# Designing a nanobody against a Spiribacter restriction endonuclease

The target is a restriction endonuclease, a DNA-cutting enzyme, from Spiribacter; this sequence may be just one of its domains.

Target sequence: MTLNQFIRAVKRMYRAYNKMQHQWRVMQTEKHETGEDFEHWVAAQLRKHGWATKVTPARGDNGIDVIAKKNGRVAGIQCKRYTAKVGNKPVQEILAAQAFHELDILAVVTTVGYTPSARELASRTGVMLLLDTQLSRL

The binder is a nanobody, numbered sequentially along its chain rather than by an antibody scheme.

Starting design: QVQLVQSGGGLVQAGGSLRLSCAASVRLALNALIGWYRQAPGKQRELVADIINGSSTNYADSGKGRFTISRDNAKNTVYLQMNRLKPEDTAVYYCHAQTNTVDDDDAWGQGTQVTVSS

Modelled complex:
């Protein structure tokens, strides 16, 4: 096996792994029947991690779906049940929500993933990006 | 990958003070959770203090009232001021930074020994 053949084999394995991870995440999205079901599921998972939670009613002005409190800290969480990667808009929405709430932590939670532009915006603004499997990181 | 470089530990007599420093290799996000843990021989690593946004602080009972965490955003550095040190504070102290991306692991500093003699 040449070096180039080895490199190609490693790249194919990595691509296959990434494809399997994406397909698994799409399947996890389909387990949540609605966006409201996902919000309540996120709140329940956060309670298992010691957060006191409140699922907020829909509001036209901010888009916070879950408010969570632990150790005197308040998190505002936007939940997006998508079959595609989340773009900038949820990151912008949770940033704007600070105008209406005193939040220590701003987070977005999705089931599939985030676009490169969403990751860049979150990195610059301090918004925490999570997958539904990573809620313990909050 | 964020790297954390610690300094400021050492040997001090009981009642004395030390300031630990933790410098990050890249600018940390404003809402990054950054803190200090310690581990004494034979004990589990425990939280000492952490901070969000330079102002939201949390302290373990063992250091409350004696320890102060602060963040200097311009220097990209977090400090732990430890006053009225006791022999029970003897441990290896670790800086920790939570990341805000889905792909990155949390960062840990290399550890610094604090030894408080009676």
């Amino acid at each position: 096996m040449t070096l180039n053949q080895f490199i190609r084999a490693v790249k194919r394995m990595y691509r296959a792994y990434n494809k399997m991870q994406h397909q698994w995440r799409v399947m996890q999205t389909e387990k949540h029947e609605t966006g409201e079901d996902f919000e309540h599921w996120v709140a329940a998972q956060l309670r298992k991690h010691g957060w006191a939670t409140k699922v907020t009613p829909a509001r036209g002005d901010n888009g916070i779906d879950v408010i969570a409190k632990k150790n005197g800290r308040v998190a505002g969480i936007q939940c997006k049940r998508y079959t595609a990667k989340v773009g900038n808009k949820p990151v912008q929405e949770i940033l704007a929500a600070q105008a209406f709430h005193e939040l220590d932590i701003l987070a977005v939670v999705t089931t599939v993933g985030y676009t490169p532009s969403a990751r860049e915006l979150a990195s610059r603004t301090g918004v925490m990006l999570l997958l539904d499997t990573q809620l313990s990181r909050l | 990958q964020v790297q954390l470089v610690q300094s400021g530990g050492g040997l001090v007599q009981a009642g004395g003070s030390l300031r630990l420093s933790c410098a990050a290799s890249v600018r940390l996000a404003l809402n990054a959770l950054i803190g200090w843990y310690r581990q004494a021989p034979g004990k589990q690593r425990e939280l000492v203090a952490d901070i969000i946004n330079g102002s939201s602080t949390n302290y373990a009972d063992s250091g409350k009232g004696r320890f102060t965490i602060s963040r200097d955003n311009a220097k990209n550095t977090v400090y732990l001021q430890m006053n009225r040190l006791k022999p029970e504070d003897t441990a290896v102290y670790y800086c920790h930074a939570q990341t805000n991306t889905v792909d990155d692991d949390d960062a840990w500093g290399q550890g610094t020994q604090v030894t408080v003699s009676s």

The site on the target takes in the helix around S123, the strand from M128 to L131, the region around R137, and nearby R73 and D104. All structures and outcomes here are computed, so every statement about binding reflects a predicted interface rather than a measurement. Each design is made from the running best and compared with it.

## N100->G

What happens with N100->G in the binder's CDR3? The asparagine hydrogen-bonds to the backbone of target A122 and V127, rests against V127 and M128, and pairs backbone to backbone with L129.

The design ranks far worse, and the starting design remains the running best. No reliable pose emerges. Glycine probably costs both side-chain contact and the stiffness that holds this loop against the strand.

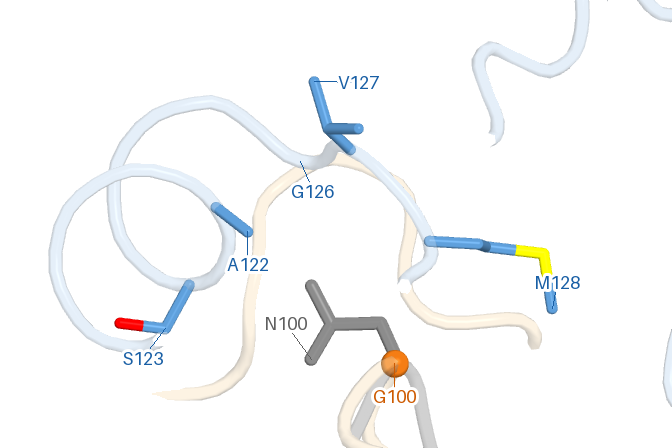
N100->G near target A122, V127 and M128, with the old side chain gray, the new residue orange and the target blue. Dashes in these pictures mark polar contacts in a single prediction; a bond that most other predictions lack is treated as absent in the text.

## A29->P/V102->G

How does A29->P/V102->G fare? In CDR1, A29 only grazes target S123 and G126, while V102 in CDR3 lies against Y114, L129, L130 and Q134.

The pair comes out ahead in the prediction and becomes the running best. P29 rests on target S123, G102 forms a backbone hydrogen bond with L129, and binder L30 gains one with S123. Proline may steady CDR1 while glycine lets CDR3 approach the strand, but their contributions cannot be separated.

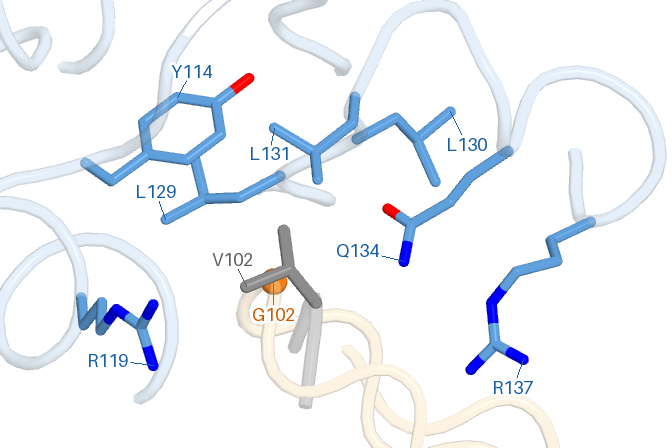
V102->G beside target Y114, L129, L130 and Q134.

## P29->Y

What does P29->Y do to the CDR1 position that sits on target S123?

It ranks worse and is dropped. The complex cannot be modelled with confidence; tyrosine may be too bulky beside the helix, or the loop may miss proline's rigidity.

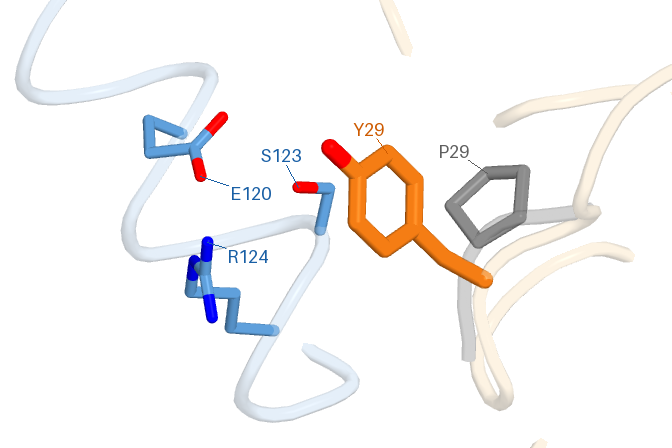
P29->Y laid onto the earlier pose, near target E120, S123 and R124.

## P29->I/S56->R

What about P29->I/S56->R? P29 touches target S123, and S56 in CDR2 hydrogen-bonds to R73 through both backbone and side chain while touching target D104.

The calculation strongly disfavors the pair, and no dependable pose results. An arginine could repel target R73, though losing the proline may matter too.

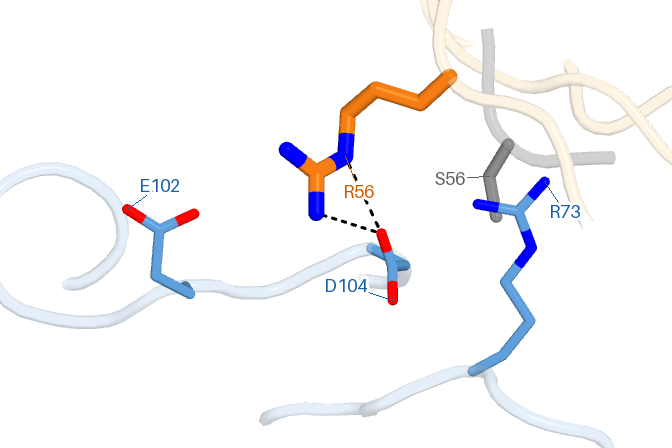
S56->R near target R73, E102 and D104.

## N53->F

How does CDR2 respond to N53->F, where the asparagine hydrogen-bonds to the backbone of target D104?

This design is predicted to bind much more weakly. Its placement is uncertain, but phenylalanine cannot make that bond, and its ring may crowd the target loop.

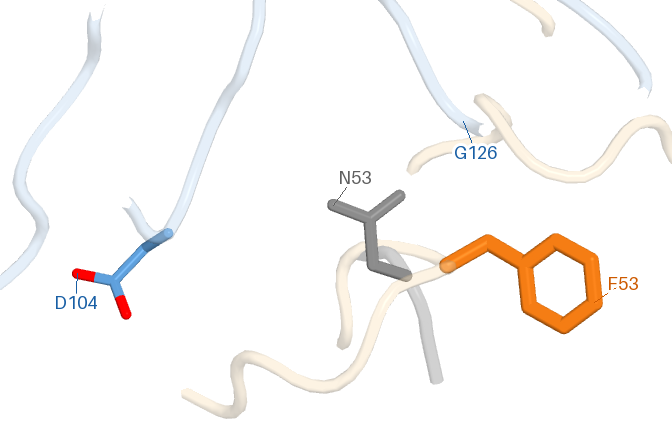
N53->F near target D104 and G126.

## S56->Q

What follows from S56->Q, which lengthens the polar side chain contacting target R73 and D104?

It falls far behind in the prediction, with no trustworthy pose. Glutamine can still form hydrogen bonds, so the likely problem is fit: serine's short reach seems suited to this spot.

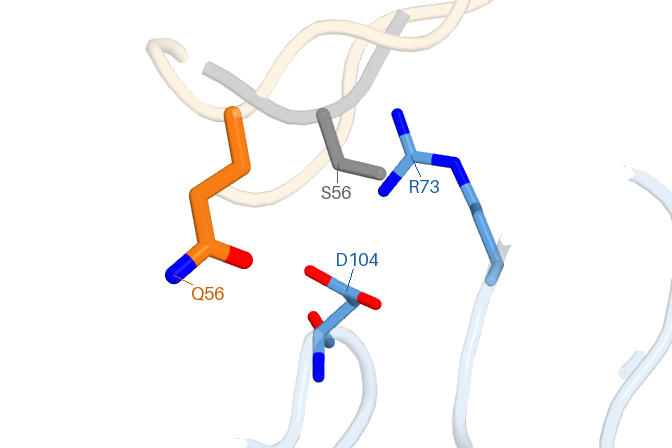
S56->Q beside target R73 and D104.

## L30->Y/D104->K

Where does L30->Y/D104->K lead? In CDR1, L30 makes a backbone bond with target S123 and touches T125 and G126. The binder's own D104, in CDR3, hydrogen-bonds to target Q134.

The design ranks worse and is set aside. The nanobody docks differently, with Y30 against target A122 and S123 and bonded to the V127 backbone, while K104 finds no lasting partner. Either the larger ring or a positive charge near target R137 could be responsible.

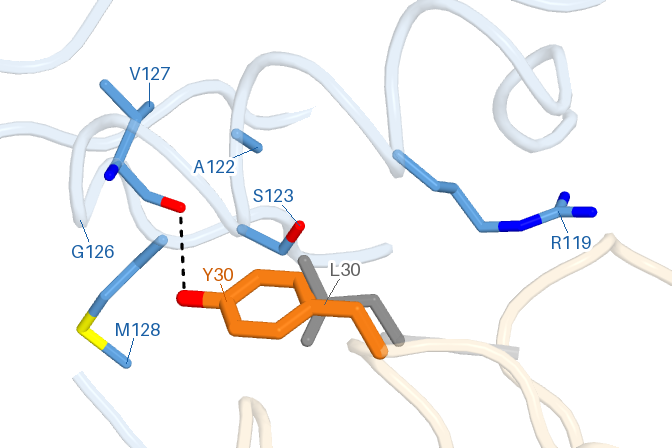
L30->Y with the old binder laid onto the new pose, near target A122, S123 and V127.

## P29->F/D50->N

What is the effect of P29->F/D50->N? P29 rests on target S123, and D50 in CDR2 forms a salt bridge with R73.

Predicted binding is weaker, and the pose is unresolved. Neutral asparagine cannot keep the salt bridge, but tyrosine at 29 is already disfavored alone, so the similar phenylalanine might explain the drop.

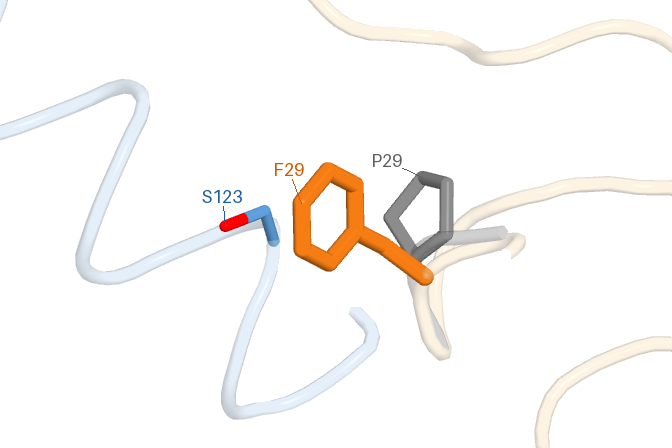
P29->F beside target S123.

## P29->Q/S56->T

And P29->Q/S56->T, which alters the contact with target S123 along with those to R73 and D104?

The pair ranks far worse, yielding no convincing pose. Threonine keeps a hydroxyl but adds a methyl group that may not fit; with the proline also gone, the cause stays open.

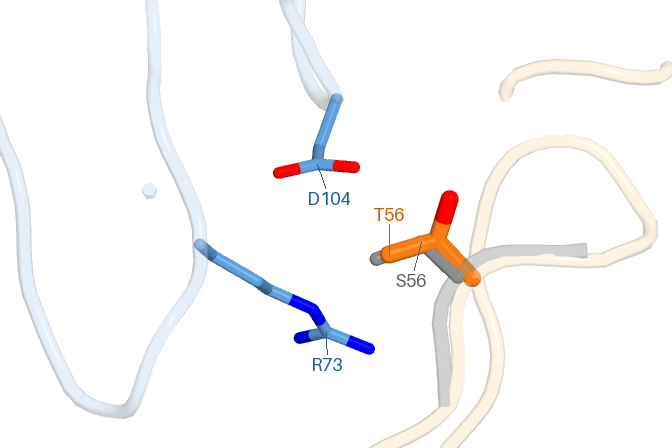
S56->T laid onto the earlier pose, beside target R73 and D104.

## N100->F

What does N100->F bring? In the running best, this CDR3 asparagine touches target M128 and pairs with the L129 backbone.

The calculation favors it, making it the new running best. F100 keeps the backbone pairing and lies against target M128, L130 and R137. The ring probably covers this largely nonpolar patch better than asparagine does, enough to offset the loss of binder N53's hydrogen bond and binder D106's salt bridge to R137.

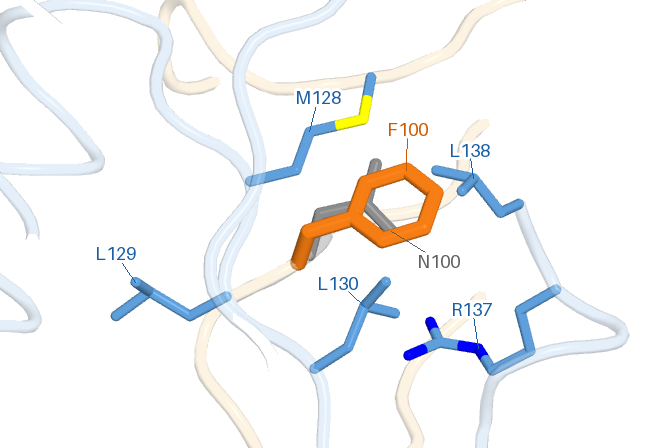
N100->F among target M128, L130, R137 and L138.

## D103->E

How does D103->E compare? This CDR3 aspartate forms a salt bridge with target R119, and its backbone bonds to Q134 and R137.

It ranks about the same and is not adopted. E103 retains the salt bridge and the bond to Q134, suggesting that either acid can reach R119.

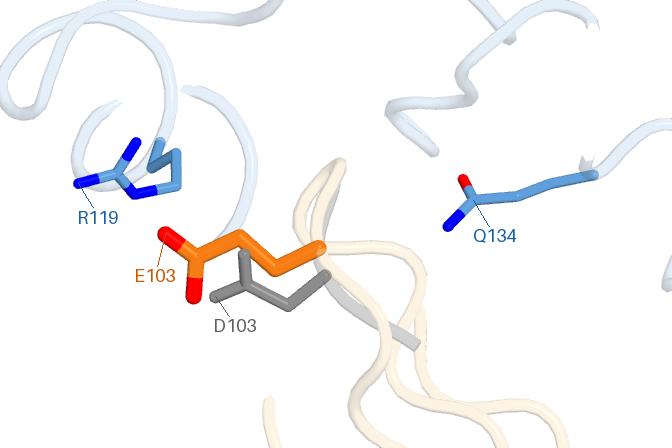
D103->E beside target R119 and Q134.

## D50->R/T57->P

What comes of D50->R/T57->P in CDR2? D50 pairs with the charge of target R73, which T57 only brushes.

The design comes out behind in the prediction. Neither new residue holds a steady contact, and binder S56 loses its backbone bond to R73. Charge repulsion is plausible, as is distortion of the backbone by proline.

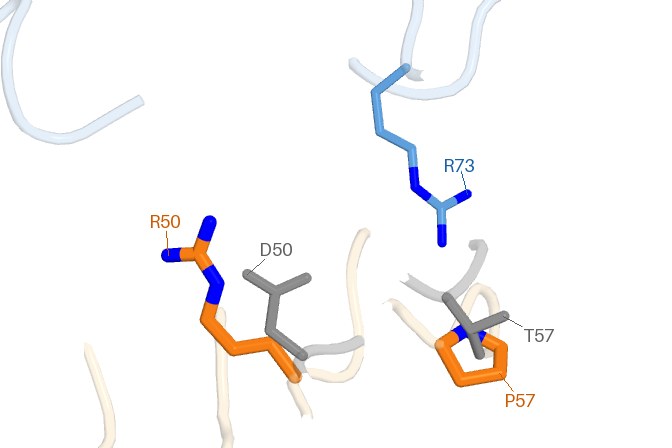
D50->R/T57->P near target R73.

## F100->S

What happens under F100->S, at the ring that covers target M128, L130 and R137?

The design is predicted to bind far more weakly and has no well-defined pose. Taken with glycine, asparagine and phenylalanine here, the result suggests that this position needs enough side chain to fill the patch.

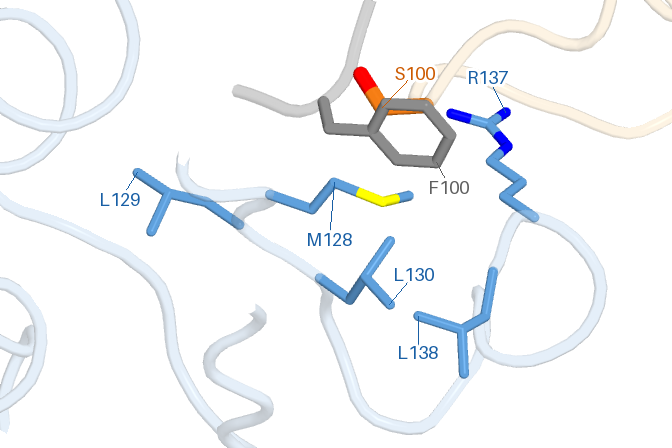
F100->S near target M128, L130 and R137.

## N31->Y/D103->L

How does N31->Y/D103->L perform? In CDR1, N31 lies along target G126 to M128 and hydrogen-bonds to the V127 backbone. D103 has its salt bridge to R119.

The pair is heavily disfavored by the calculation. Y31 still touches target G126 and M128, and L103 touches R119, but both polar interactions vanish. The pose shifts and binder P29 and L30 lose their hold on S123. Nonpolar contact seems a poor replacement, though neither substitution is tested alone.

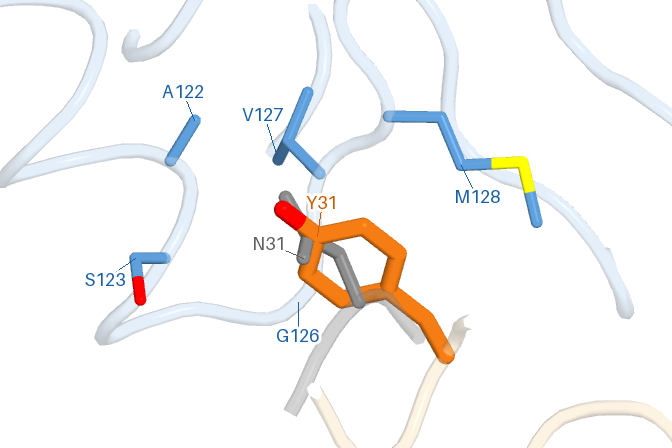
N31->Y near target G126, V127 and M128.

## I52->T

What does I52->T do in CDR2, where isoleucine sits against target R73, I105 and M128?

It ranks better and is carried forward as the running best. T52 makes only slight contact with target R73, D104 and I105, and a few contacts elsewhere disappear, so the contacts do not explain the gain. A smaller, polar residue may simply sit more easily beside these charges.

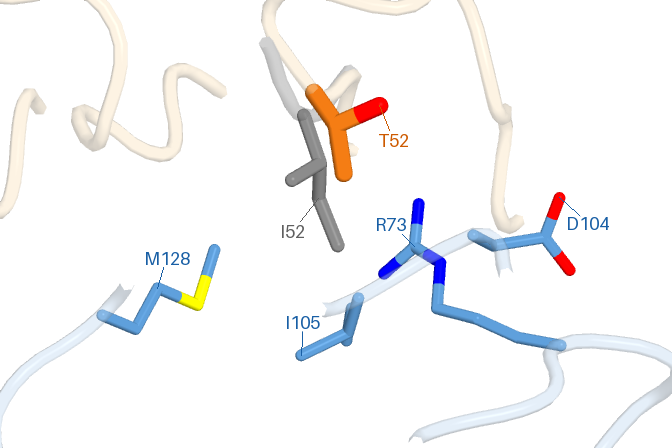
I52->T near target R73, D104, I105 and M128.

## Q98->L

What about Q98->L, at a CDR3 residue that hardly reaches target R137?

The prediction is essentially unchanged, so glutamine stays. L98 does rest against R137, but this extra contact apparently adds little.

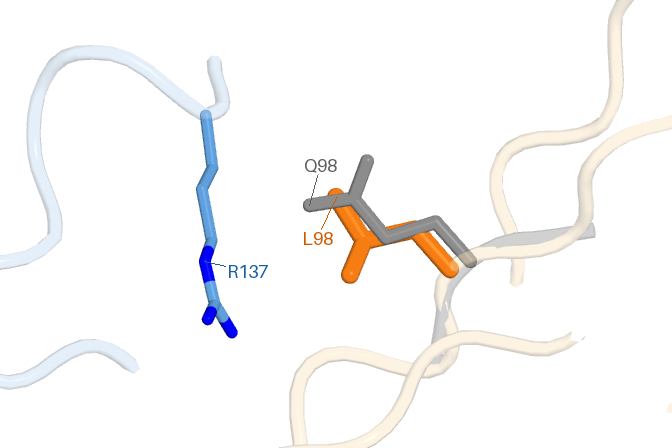
Q98->L beside target R137.

## L28->I/L30->G

How does CDR1 take L28->I/L30->G? L28 has no consistent target contact, while L30 touches target R124 and bonds through its backbone to S123.

The design ranks level with the running best, which is kept. I28 stays clear of the target, and G30 preserves the backbone bond, although binder P29 loses its contact with S123. Position 30 seems to work mainly through its backbone.

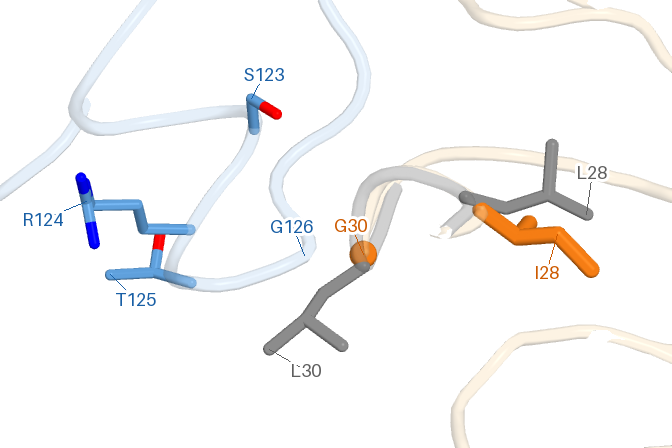
L28->I/L30->G near target S123, R124, T125 and G126.

## T99->I

What results from T99->I in CDR3, where the threonine's backbone hydrogen-bonds to target R137?

The design is predicted to bind more tightly and becomes the running best. I99 has no steady target contact, yet binder F100 now reaches L138, L30 touches T125, and D103 bonds through its backbone to Q134. The benefit is probably indirect, perhaps through the shape of the loop.

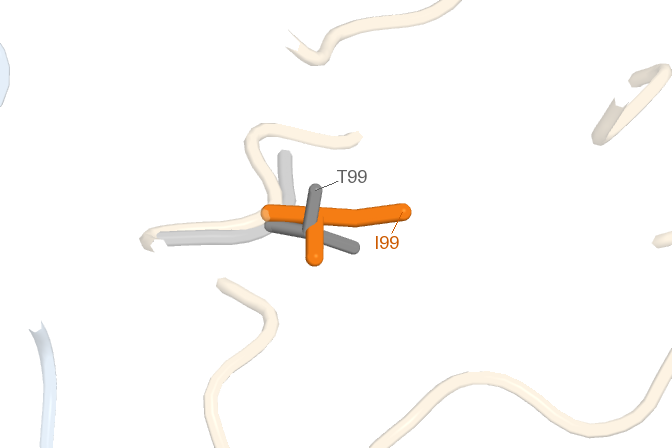
T99->I, with no target residue close enough to be drawn.

## What this target wants from a binder

The best design overall carries A29->P/I52->T/T99->I/N100->F/V102->G. It ranks far better than the start, and its interface is predicted with confidence.

Final design: QVQLVQSGGGLVQAGGSLRLSCAASVRLPLNALIGWYRQAPGKQRELVADITNGSSTNYADSGKGRFTISRDNAKNTVYLQMNRLKPEDTAVYYCHAQIFTGDDDDAWGQGTQVTVSS

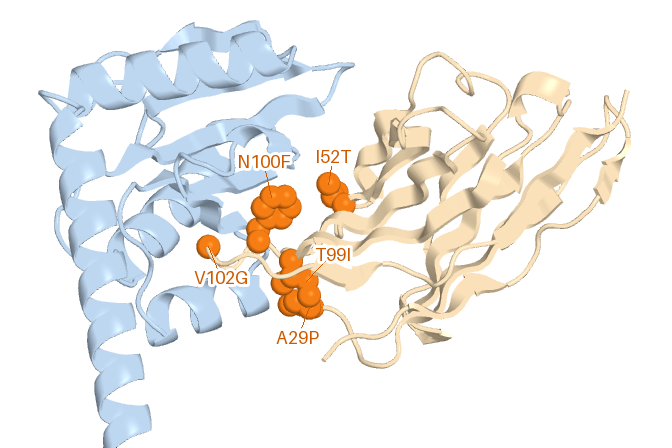
The final complex, with the target pale blue, the binder pale orange and the side chains that differ from the start as orange spheres.

The predictions favor a CDR3 that pairs with the backbone of target L129 through binder positions 100 and 102. They favor a large aromatic side chain at 100, covering target M128, L130, R137 and L138, with glycine at 102 and isoleucine at 99. Either acid serves at 103, and the binder's D104 ends up in a salt bridge with target R137.

In CDR1, the favored arrangement is proline at 29, a backbone bond from 30 to target S123, and asparagine at 31 bonded to the V127 backbone. In CDR2, it is aspartate at 50 and serine at 56 holding target R73, with threonine at 52.

The predictions argue against tiny residues at 100, aromatic rings at 29 or 53, and a longer side chain at 56. Removing or reversing the negative charges at binder positions 50, 103 and 104 also looks unfavorable, although each of those substitutions is tested only alongside another.